Mutations in a minibinder against an ASCH domain-containing protein

The target is an ASCH domain-containing protein from the Terrabacteria group: MVHQMGLYGEYFKAIKDGKKTVEVRLNDEKRREIKVGDTIEFIKVPEQDDSLLVKVTELRRYDTFKDMYQDIPFKELDGEGWTMEEMIKGTYEIYTPEQENEWGTLAITIKY

The starting binder is: MTFRESLKEFLDLGEELSKSPNPSIKIITEFVPYFEGKDPSEITIEQLEIVLDFGEDALHNYKLTEKDREILEKFVKRVKDMITFLEEN

In silico complex, binder last:
Amino acid sequence: MVHQMGLYGEYFKAIKDGKKTVEVRLNDEKRREIKVGDTIEFIKVPEQDDSLLVKVTELRRYDTFKDMYQDIPFKELDGEGWTMEEMIKGTYEIYTPEQENEWGTLAITIKY
Amino acid sequence: MTFRESLKEFLDLGEELSKSPNPSIKIITEFVPYFEGKDPSEITIEQLEIVLDFGEDALHNYKLTEKDREILEKFVKRVKDMITFLEEN
């Protein structure tokens, strides 16, 4: 199955450069449809003028982003050199604690 | 409502939403300029579905004021109208 998702340009480049092998999302209803072996088509946003195809190789679920970041090396998330505080602050600029509490979190390991 | 009327309203609502300090709203407004001046033949259902995904996600964000929610609901409706039009034509 192919799942389509938006991805901001800096992360788009990070995947192409091999610096990001794990994508991080809320474990919402749409993400819960993803299975190991599926394809994700990342669409560069907001431009929508480029795309990437990746294969899903692993799925890991966590109650919180903090739990996830304690388990996954930051270098796999394009976060090398970042502190836990910086990772969490950056994450909450995109998602809310309320969404985190409602859905939980999903780490998607990808192969470009 | 015609596709062009829906597109015009989408653009107007996007401009209105851009005045919001809410981060979830700001993300959605970043899509809007990429639809300016487009003919219906230049817009795909796939492009609109990405915008719709972001809009619907923001509506579940309980940090929205009633004003922002009302405007965003109209914005999302116009995106759905455009998708329906393209599906039927």
């Amino acid at each position: 199955m192919v799942h389509q998702m938006g991805l901001y340009g800096e992360y788009f480049k990070a995947i192409k450069d091999g610096k990001k092998t794990v994508e991080v999302r809320l474990n919402d209803e749409k993400r819960r449809e993803i299975k190991v072996g599926d394809t994700i088509e990342f669409i560069k946003v907001p431009e929508q003028d480029d795309s990437l195809l990746v294969k899903v190789t692993e799925l890991r679920r966590y109650d919180t982003f903090k739990d996830m970041y304690q388990d996954i090396p930051f270098k796999e998330l394009d976060g090398e050199g970042w502190t836990m505080e910086e990772m969490i602050k950056g994450t909450y600029e995109i998602y809310t604690p309320e969404q985190e509490n409602e859905w939980g979190t999903l780490a998607i390991t990808i192969k470009y | 409502m015609t596709f062009r009327e829906s597109l015009k309203e989408f653009l107007d609502l996007g401009e209105e939403l851009s005045k919001s300090p809410n981060p979830s709203i700001k993300i959605i407004t970043e899509f809007v300029p990429y639809f300016e001046g487009k003919d219906p033949s230049e817009i795909t259902i796939e492009q609109l579905e990405i915008v719709l995904d972001f809009g619907e996600d923001a509506l579940h964000n309980y940090k929205l004021t009633e004003k922002d929610r009302e405007i965003l609901e109209k914005f999302v409706k116009r995106v759905k109208d455009m998708i329906t039009f393209l599906e039927e034509n």

Every structure here is a computed model, and every binding outcome is a prediction rather than a measurement.

The first step changes Glu46 to Asn, Ile50 to Gln and Asp57 to Thr, all on binder helix 3, and predicted affinity is badly compromised. Originally, Glu46 hydrogen-bonds to target Gln4, Ile50 rests against target Gln4, Ile43 and Gln48, and Asp57 lies near the like-charged target Asp28. The variant has no reliable docking position. Making position 50 polar may contribute, but the mutations cannot be separated. The starting design remains the running best.

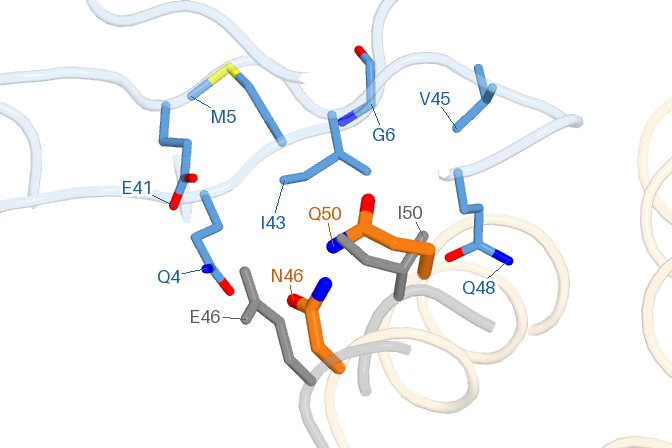
Ile50 to Gln and Glu46 to Asn, with old side chains gray, new ones orange, and target residues, including Gln4, Glu41, Ile43 and Gln48, blue. Each close-up shows one of several predicted models, with close polar atoms joined by dashes; the text follows the consensus of the predictions, so the two can differ.

What Asp53 to Leu on helix 3 and Lys63 to Ala in a loop produce is much weaker predicted binding. Asp53 forms a salt bridge with target Lys30, whereas Lys63 only grazes target Thr96 and Glu98. Leucine cannot pair with a charge, which may be why no convincing complex emerges. Neither mutation is kept.

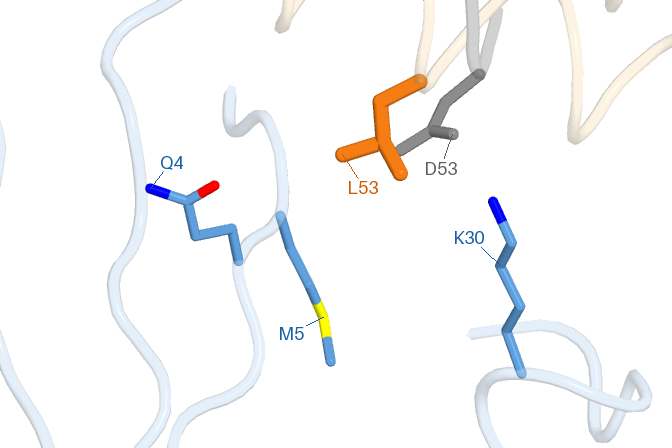
Asp53 to Leu, with target Gln4, Met5 and Lys30.

For Pro23 to Asn and Phe31 to Trp, both on helix 2, the computed consequence is a large loss in complex formation. Pro23 has no lasting contact, but Phe31 lies against Val45, Pro46 and Gln48 in a target loop. A larger ring might crowd that loop, though the variant's placement is too uncertain to tell. Both are dropped.

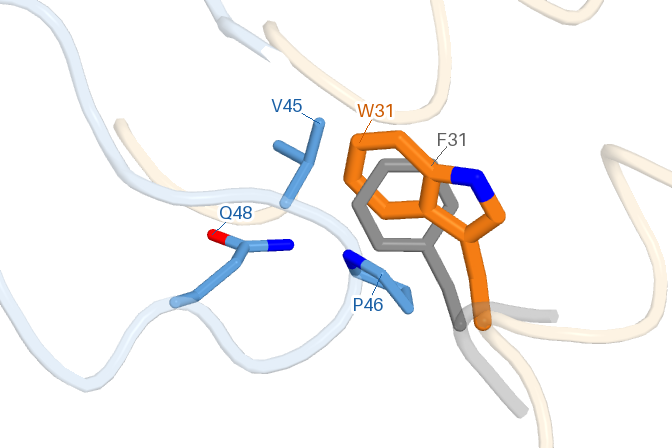
Phe31 to Trp, with target Val45, Pro46 and Gln48.

The variant with Tyr34 to Arg, Ile50 to Val and Asp53 to Ala has far lower predicted affinity than the running best. It gives up the helix 2 ring that covers target Pro46 and Glu47, shortens the side chain beside target Ile43, and removes the charge paired with target Lys30. Any of these could explain its unsettled position, and the starting design stands.

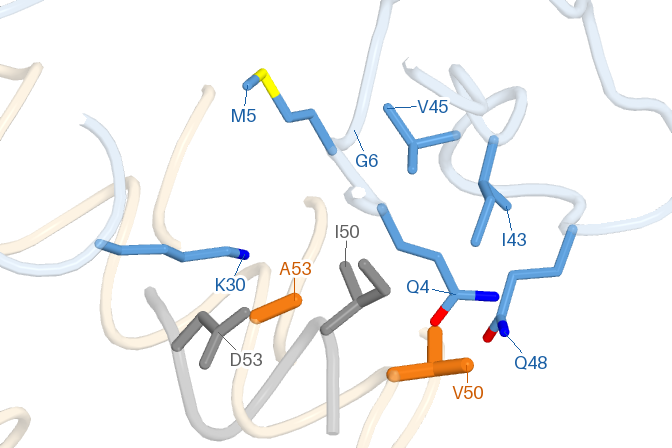
Ile50 to Val and Asp53 to Ala, with target Gln4, Lys30, Ile43 and Gln48.

With Pro23 to Val and Asp57 to Met, predicted affinity is greatly improved. Where Asp57 faced the negative charge of target Asp28, Met57 lies against target Leu26 and Trp103 and makes a backbone hydrogen bond with target Gln99. Trading repulsion for flexible, nonpolar packing seems the likeliest benefit, though Val23, now brushing target Glu93, may contribute. Binder Ile50 also reaches target Met5, and binder Asp53 pairs with target Arg31 while coming near Asp28. Both mutations enter the running best.

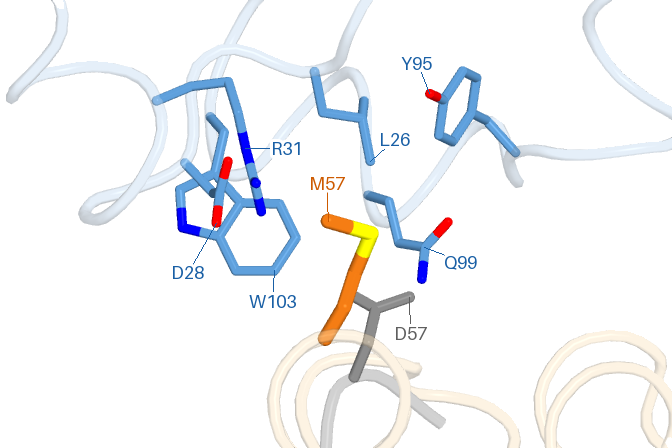
Asp57 to Met, with target Leu26, Asp28, Gln99 and Trp103.

Next, Ile27 to Val and Glu30 to Ile on helix 2, together with Asp53 to Leu, produce much weaker modelled binding. In the running best, Ile27 skims target Tyr8 and Ile94, Glu30 leans on target Pro46, and Asp53 pairs with target Arg31. The variant cannot be placed with confidence and is discarded. Losing that salt bridge may outweigh any relief from the nearby target Asp28.

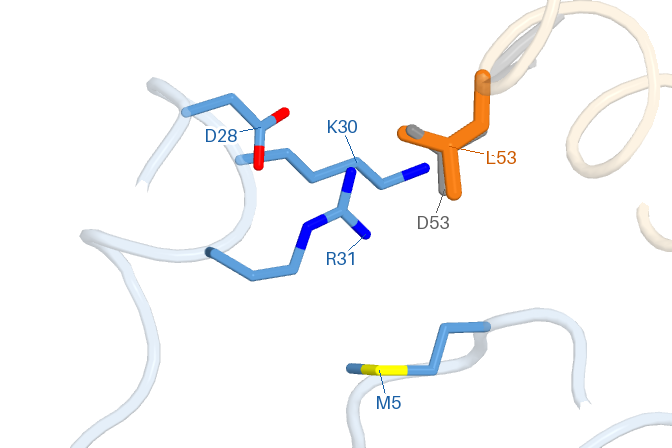
Asp53 to Leu, overlaid on the earlier design's pose, with target Asp28, Lys30 and Arg31.

The predicted consequence of Ser20 to Asp in a loop and Gln47 to Thr on helix 3 is a large loss of binding. Ser20 makes no consistent contact, while Gln47 lies along target Gln48 and shares a backbone hydrogen bond with it. Short, branched threonine may fit that spot or the helix poorly, but there is no dependable model to check. Neither is retained.

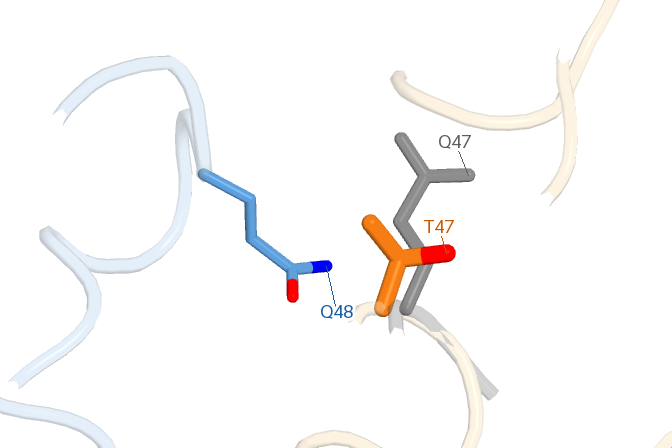
Gln47 to Thr, with target Gln48.

A variant carrying Ile50 to Leu and Ala58 to Ile on helix 3 falls far below the running best in expected affinity. Ile50 now fits among target Gln4, Met5, Ile43 and Gln48, and Ala58 has no stable target partner. Leucine is just as nonpolar but branches differently, so shape may matter; alternatively, bulk at 58 may disturb the binder itself. No clear binding mode appears, and both are left behind.

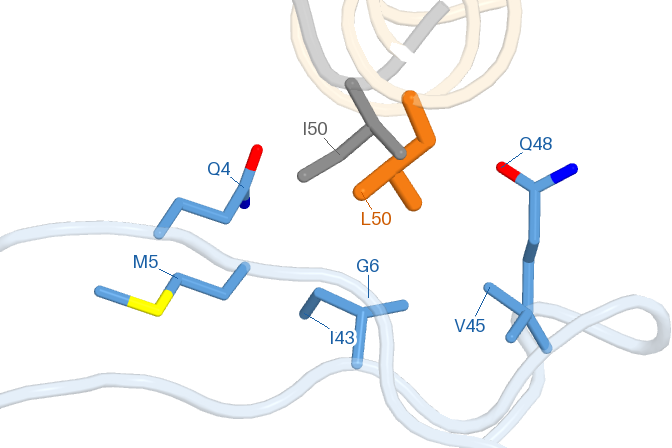
Ile50 to Leu, with target Gln4, Met5, Ile43 and Gln48.

For Glu46 to Tyr, Gln47 to His and His60 to Phe, all on helix 3, computed affinity is severely compromised. The original residues touch target Gln4, Gln48 and Trp103, respectively. Rigid rings may fit less easily than the flexible chains at 46 and 47, and phenylalanine lacks histidine's polar atoms. Without a trustworthy complex, the cause stays open. The running best is unchanged.

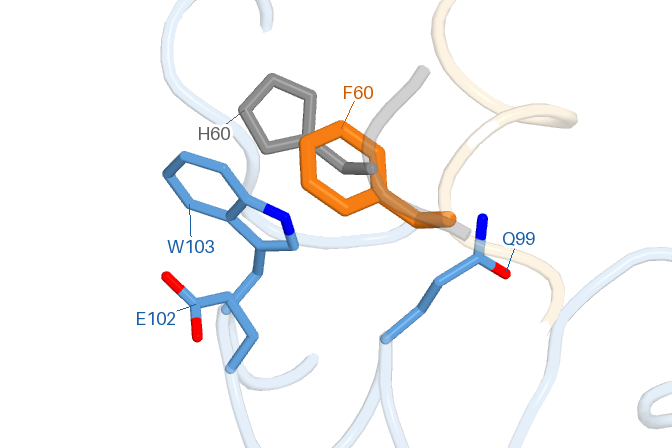
His60 to Phe, with target Gln99, Glu102 and Trp103.

What Tyr34 to Thr, Glu46 to Asp and Gln47 to Ile yield is far weaker predicted binding. The ring over target Pro46 and Glu47 disappears, the reach toward target Gln4 shortens, and a branched hydrocarbon replaces the amide beside target Gln48. Disturbing these neighbouring contacts together plausibly explains why the binder finds no definite seat. None is carried forward.

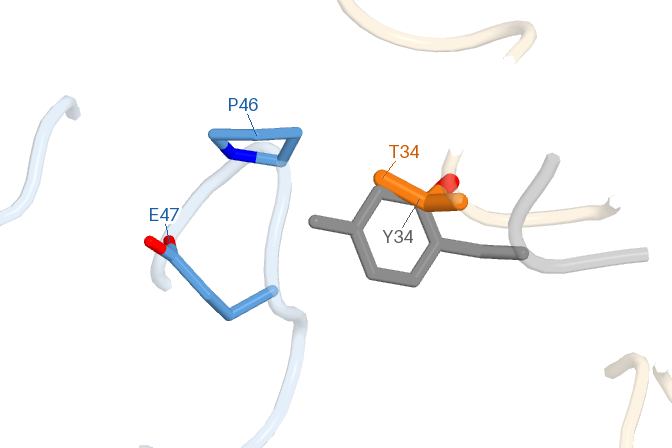
Tyr34 to Thr, with target Pro46 and Glu47.

Tyr34 to Phe with Ile50 to Thr brings a predicted loss in complex formation. Phe34 still covers target Pro46 and Glu47. Thr50 hydrogen-bonds to target Gln4 and stays against Gln48, but no longer reaches Met5 or Ile43. That missing nonpolar packing is the likely cost, despite new contacts from binder Ile27 to target Ile94 and from binder Glu46 to target Gln4 and Ile43. The pair is set aside.

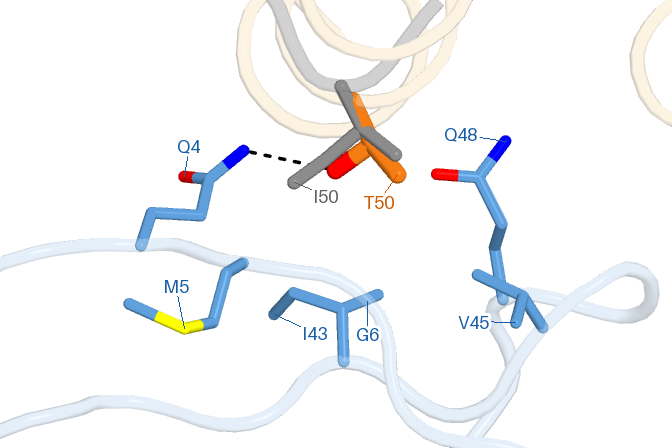
Ile50 to Thr, with target Gln4, Met5, Ile43 and Gln48.

The variant combining Glu30 to Ile, Val51 to Asn and Asp53 to Phe has much lower modelled affinity than the running best. Val51, on helix 3, only brushes target Gln48, so suspicion falls more on altering the contact with target Pro46 at position 30 and removing the salt bridge to target Arg31 at 53. Its docking is unresolved, and it is dropped.

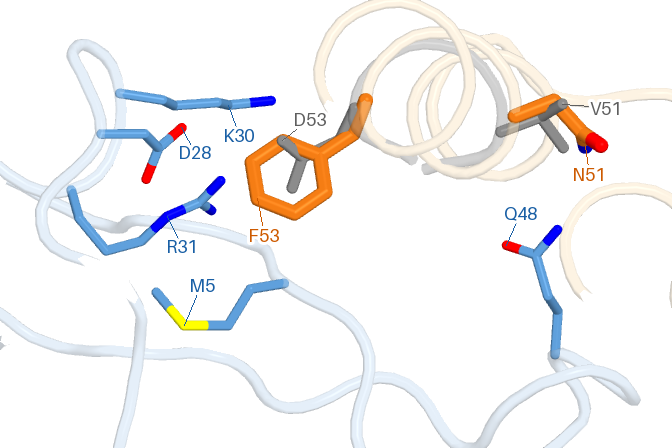
Asp53 to Phe and Val51 to Asn, overlaid on the earlier design's pose, with target Asp28, Lys30, Arg31 and Gln48.

With Ile27 to Gly, Glu49 to Gln and Tyr62 to Lys, predicted affinity is compromised. Tyr62, in a binder loop, rests on target Glu98, but lysine makes no persistent contact despite its complementary charge. Gly27 loses a light touch on target Ile94 and may loosen helix 2, while position 49 grazes target Lys30 either way. Binder Asp53 is no longer close to target Asp28, apparently too little compensation. The running best holds.

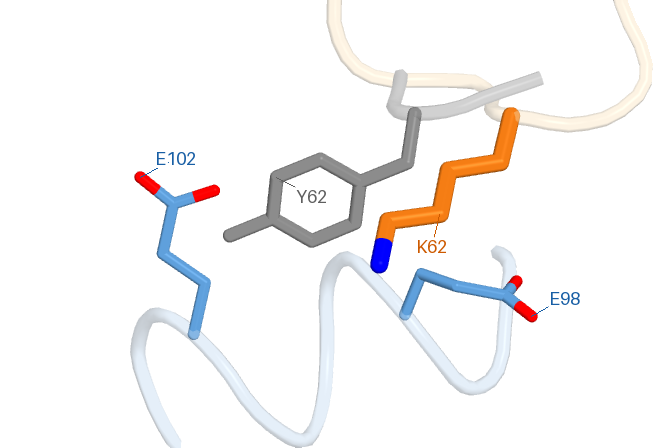
Tyr62 to Lys, with target Glu98 and Glu102.

Tyr34 to His and Phe54 to Gln together produce much weaker computed binding. His34 stays on target Pro46 and Glu47, but Gln54, on helix 3, loses phenylalanine's contact with target Val45. Binder Phe31 also leaves target Gln48, and Met57 loses its hydrogen bond with target Gln99. New contacts from binder Ser24 to target Gln99 and binder Ile27 to target Ile94 suggest a shifted fit, perhaps for want of Phe54's support. Neither mutation stays.

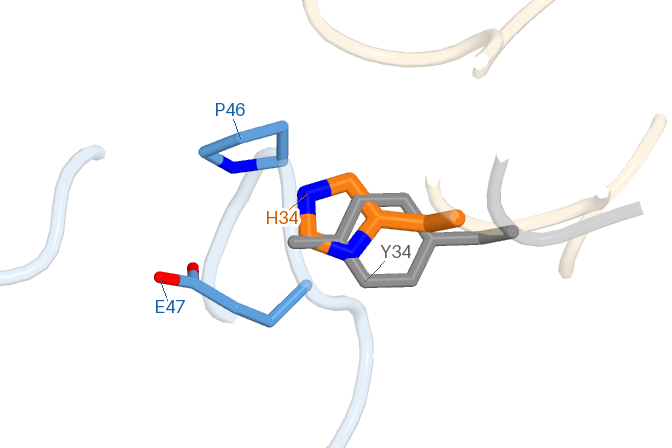
Tyr34 to His, with target Pro46 and Glu47.

For Ile27 to Leu, Ile28 to Val and Glu46 to Gln, the predicted consequence is a gain in complex formation. Leu27 settles against target Ile94, which isoleucine only skimmed, while neighbouring position 28 has no regular contact before or after. Where Glu46 simply leaned on target Gln4, Gln46 also hydrogen-bonds to it and reaches target Ile43. A neutral amide may suit a site near target Glu41, though no mutation is isolated here. All three join the running best.

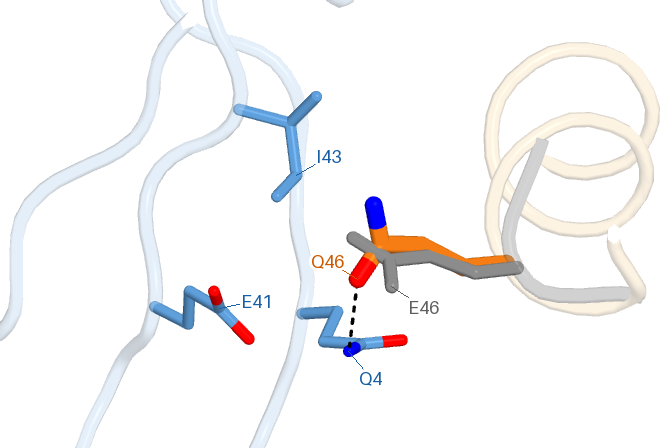
Glu46 to Gln, with target Gln4, Glu41 and Ile43.

The variant with Glu30 to Ile, Phe31 to Ser and Asp53 to Glu has far lower predicted affinity than this running best. It alters the contact with target Pro46 at position 30 and removes the ring spanning target Val45, Pro46 and Gln48. Asp53 now bridges to both target Lys30 and Arg31, and glutamate keeps the charge but may overreach. No credible complex is available to distinguish these effects, and none is kept.

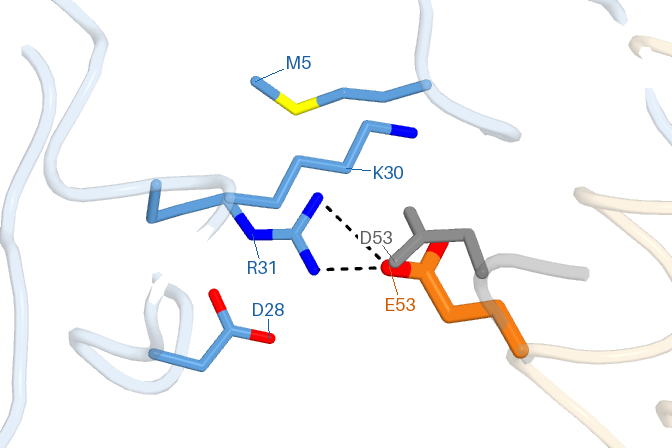
Asp53 to Glu, with target Asp28, Lys30 and Arg31.

The overall best carries Pro23 to Val, Ile27 to Leu, Ile28 to Val, Glu46 to Gln and Asp57 to Met. It is predicted to bind far better than the start, through a confidently modelled interface. Its sequence is: MTFRESLKEFLDLGEELSKSPNVSIKLVTEFVPYFEGKDPSEITIQQLEIVLDFGEMALHNYKLTEKDREILEKFVKRVKDMITFLEEN

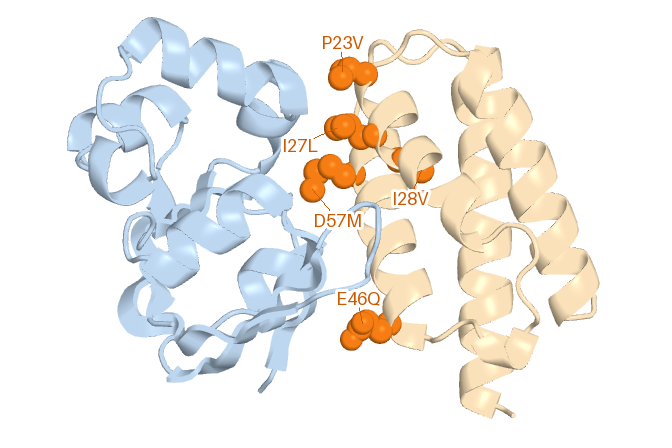
The whole final complex, with the target pale blue, the binder pale orange, and side chains that differ from the start as orange spheres.

The predictions favor a binder that meets the target's Val45 to Gln48 loop with aromatic rings at positions 31, 34 and 54, flanked by the long polar side chains of Glu30 and Gln47. Against the target strands bearing Gln4, Met5 and Ile43, they favor isoleucine at 50 and a neutral hydrogen-bonding glutamine at 46. Binder position 53 appears to want aspartate, facing target Lys30 and Arg31, while 57 appears to want a flexible nonpolar chain reaching target Leu26 and Trp103. Binder Leu27, His60 and Tyr62 complete the interface on target Ile94, Trp103 and Glu98, respectively.

The predictions argue against an acid at binder position 57 beside target Asp28, against replacing Asp53, Ile50 or Gln47 even with fairly similar residues, and against removing the interface rings. Because every step combines mutations, these preferences are inferences from combinations, strongest where different substitutions at one position point the same way.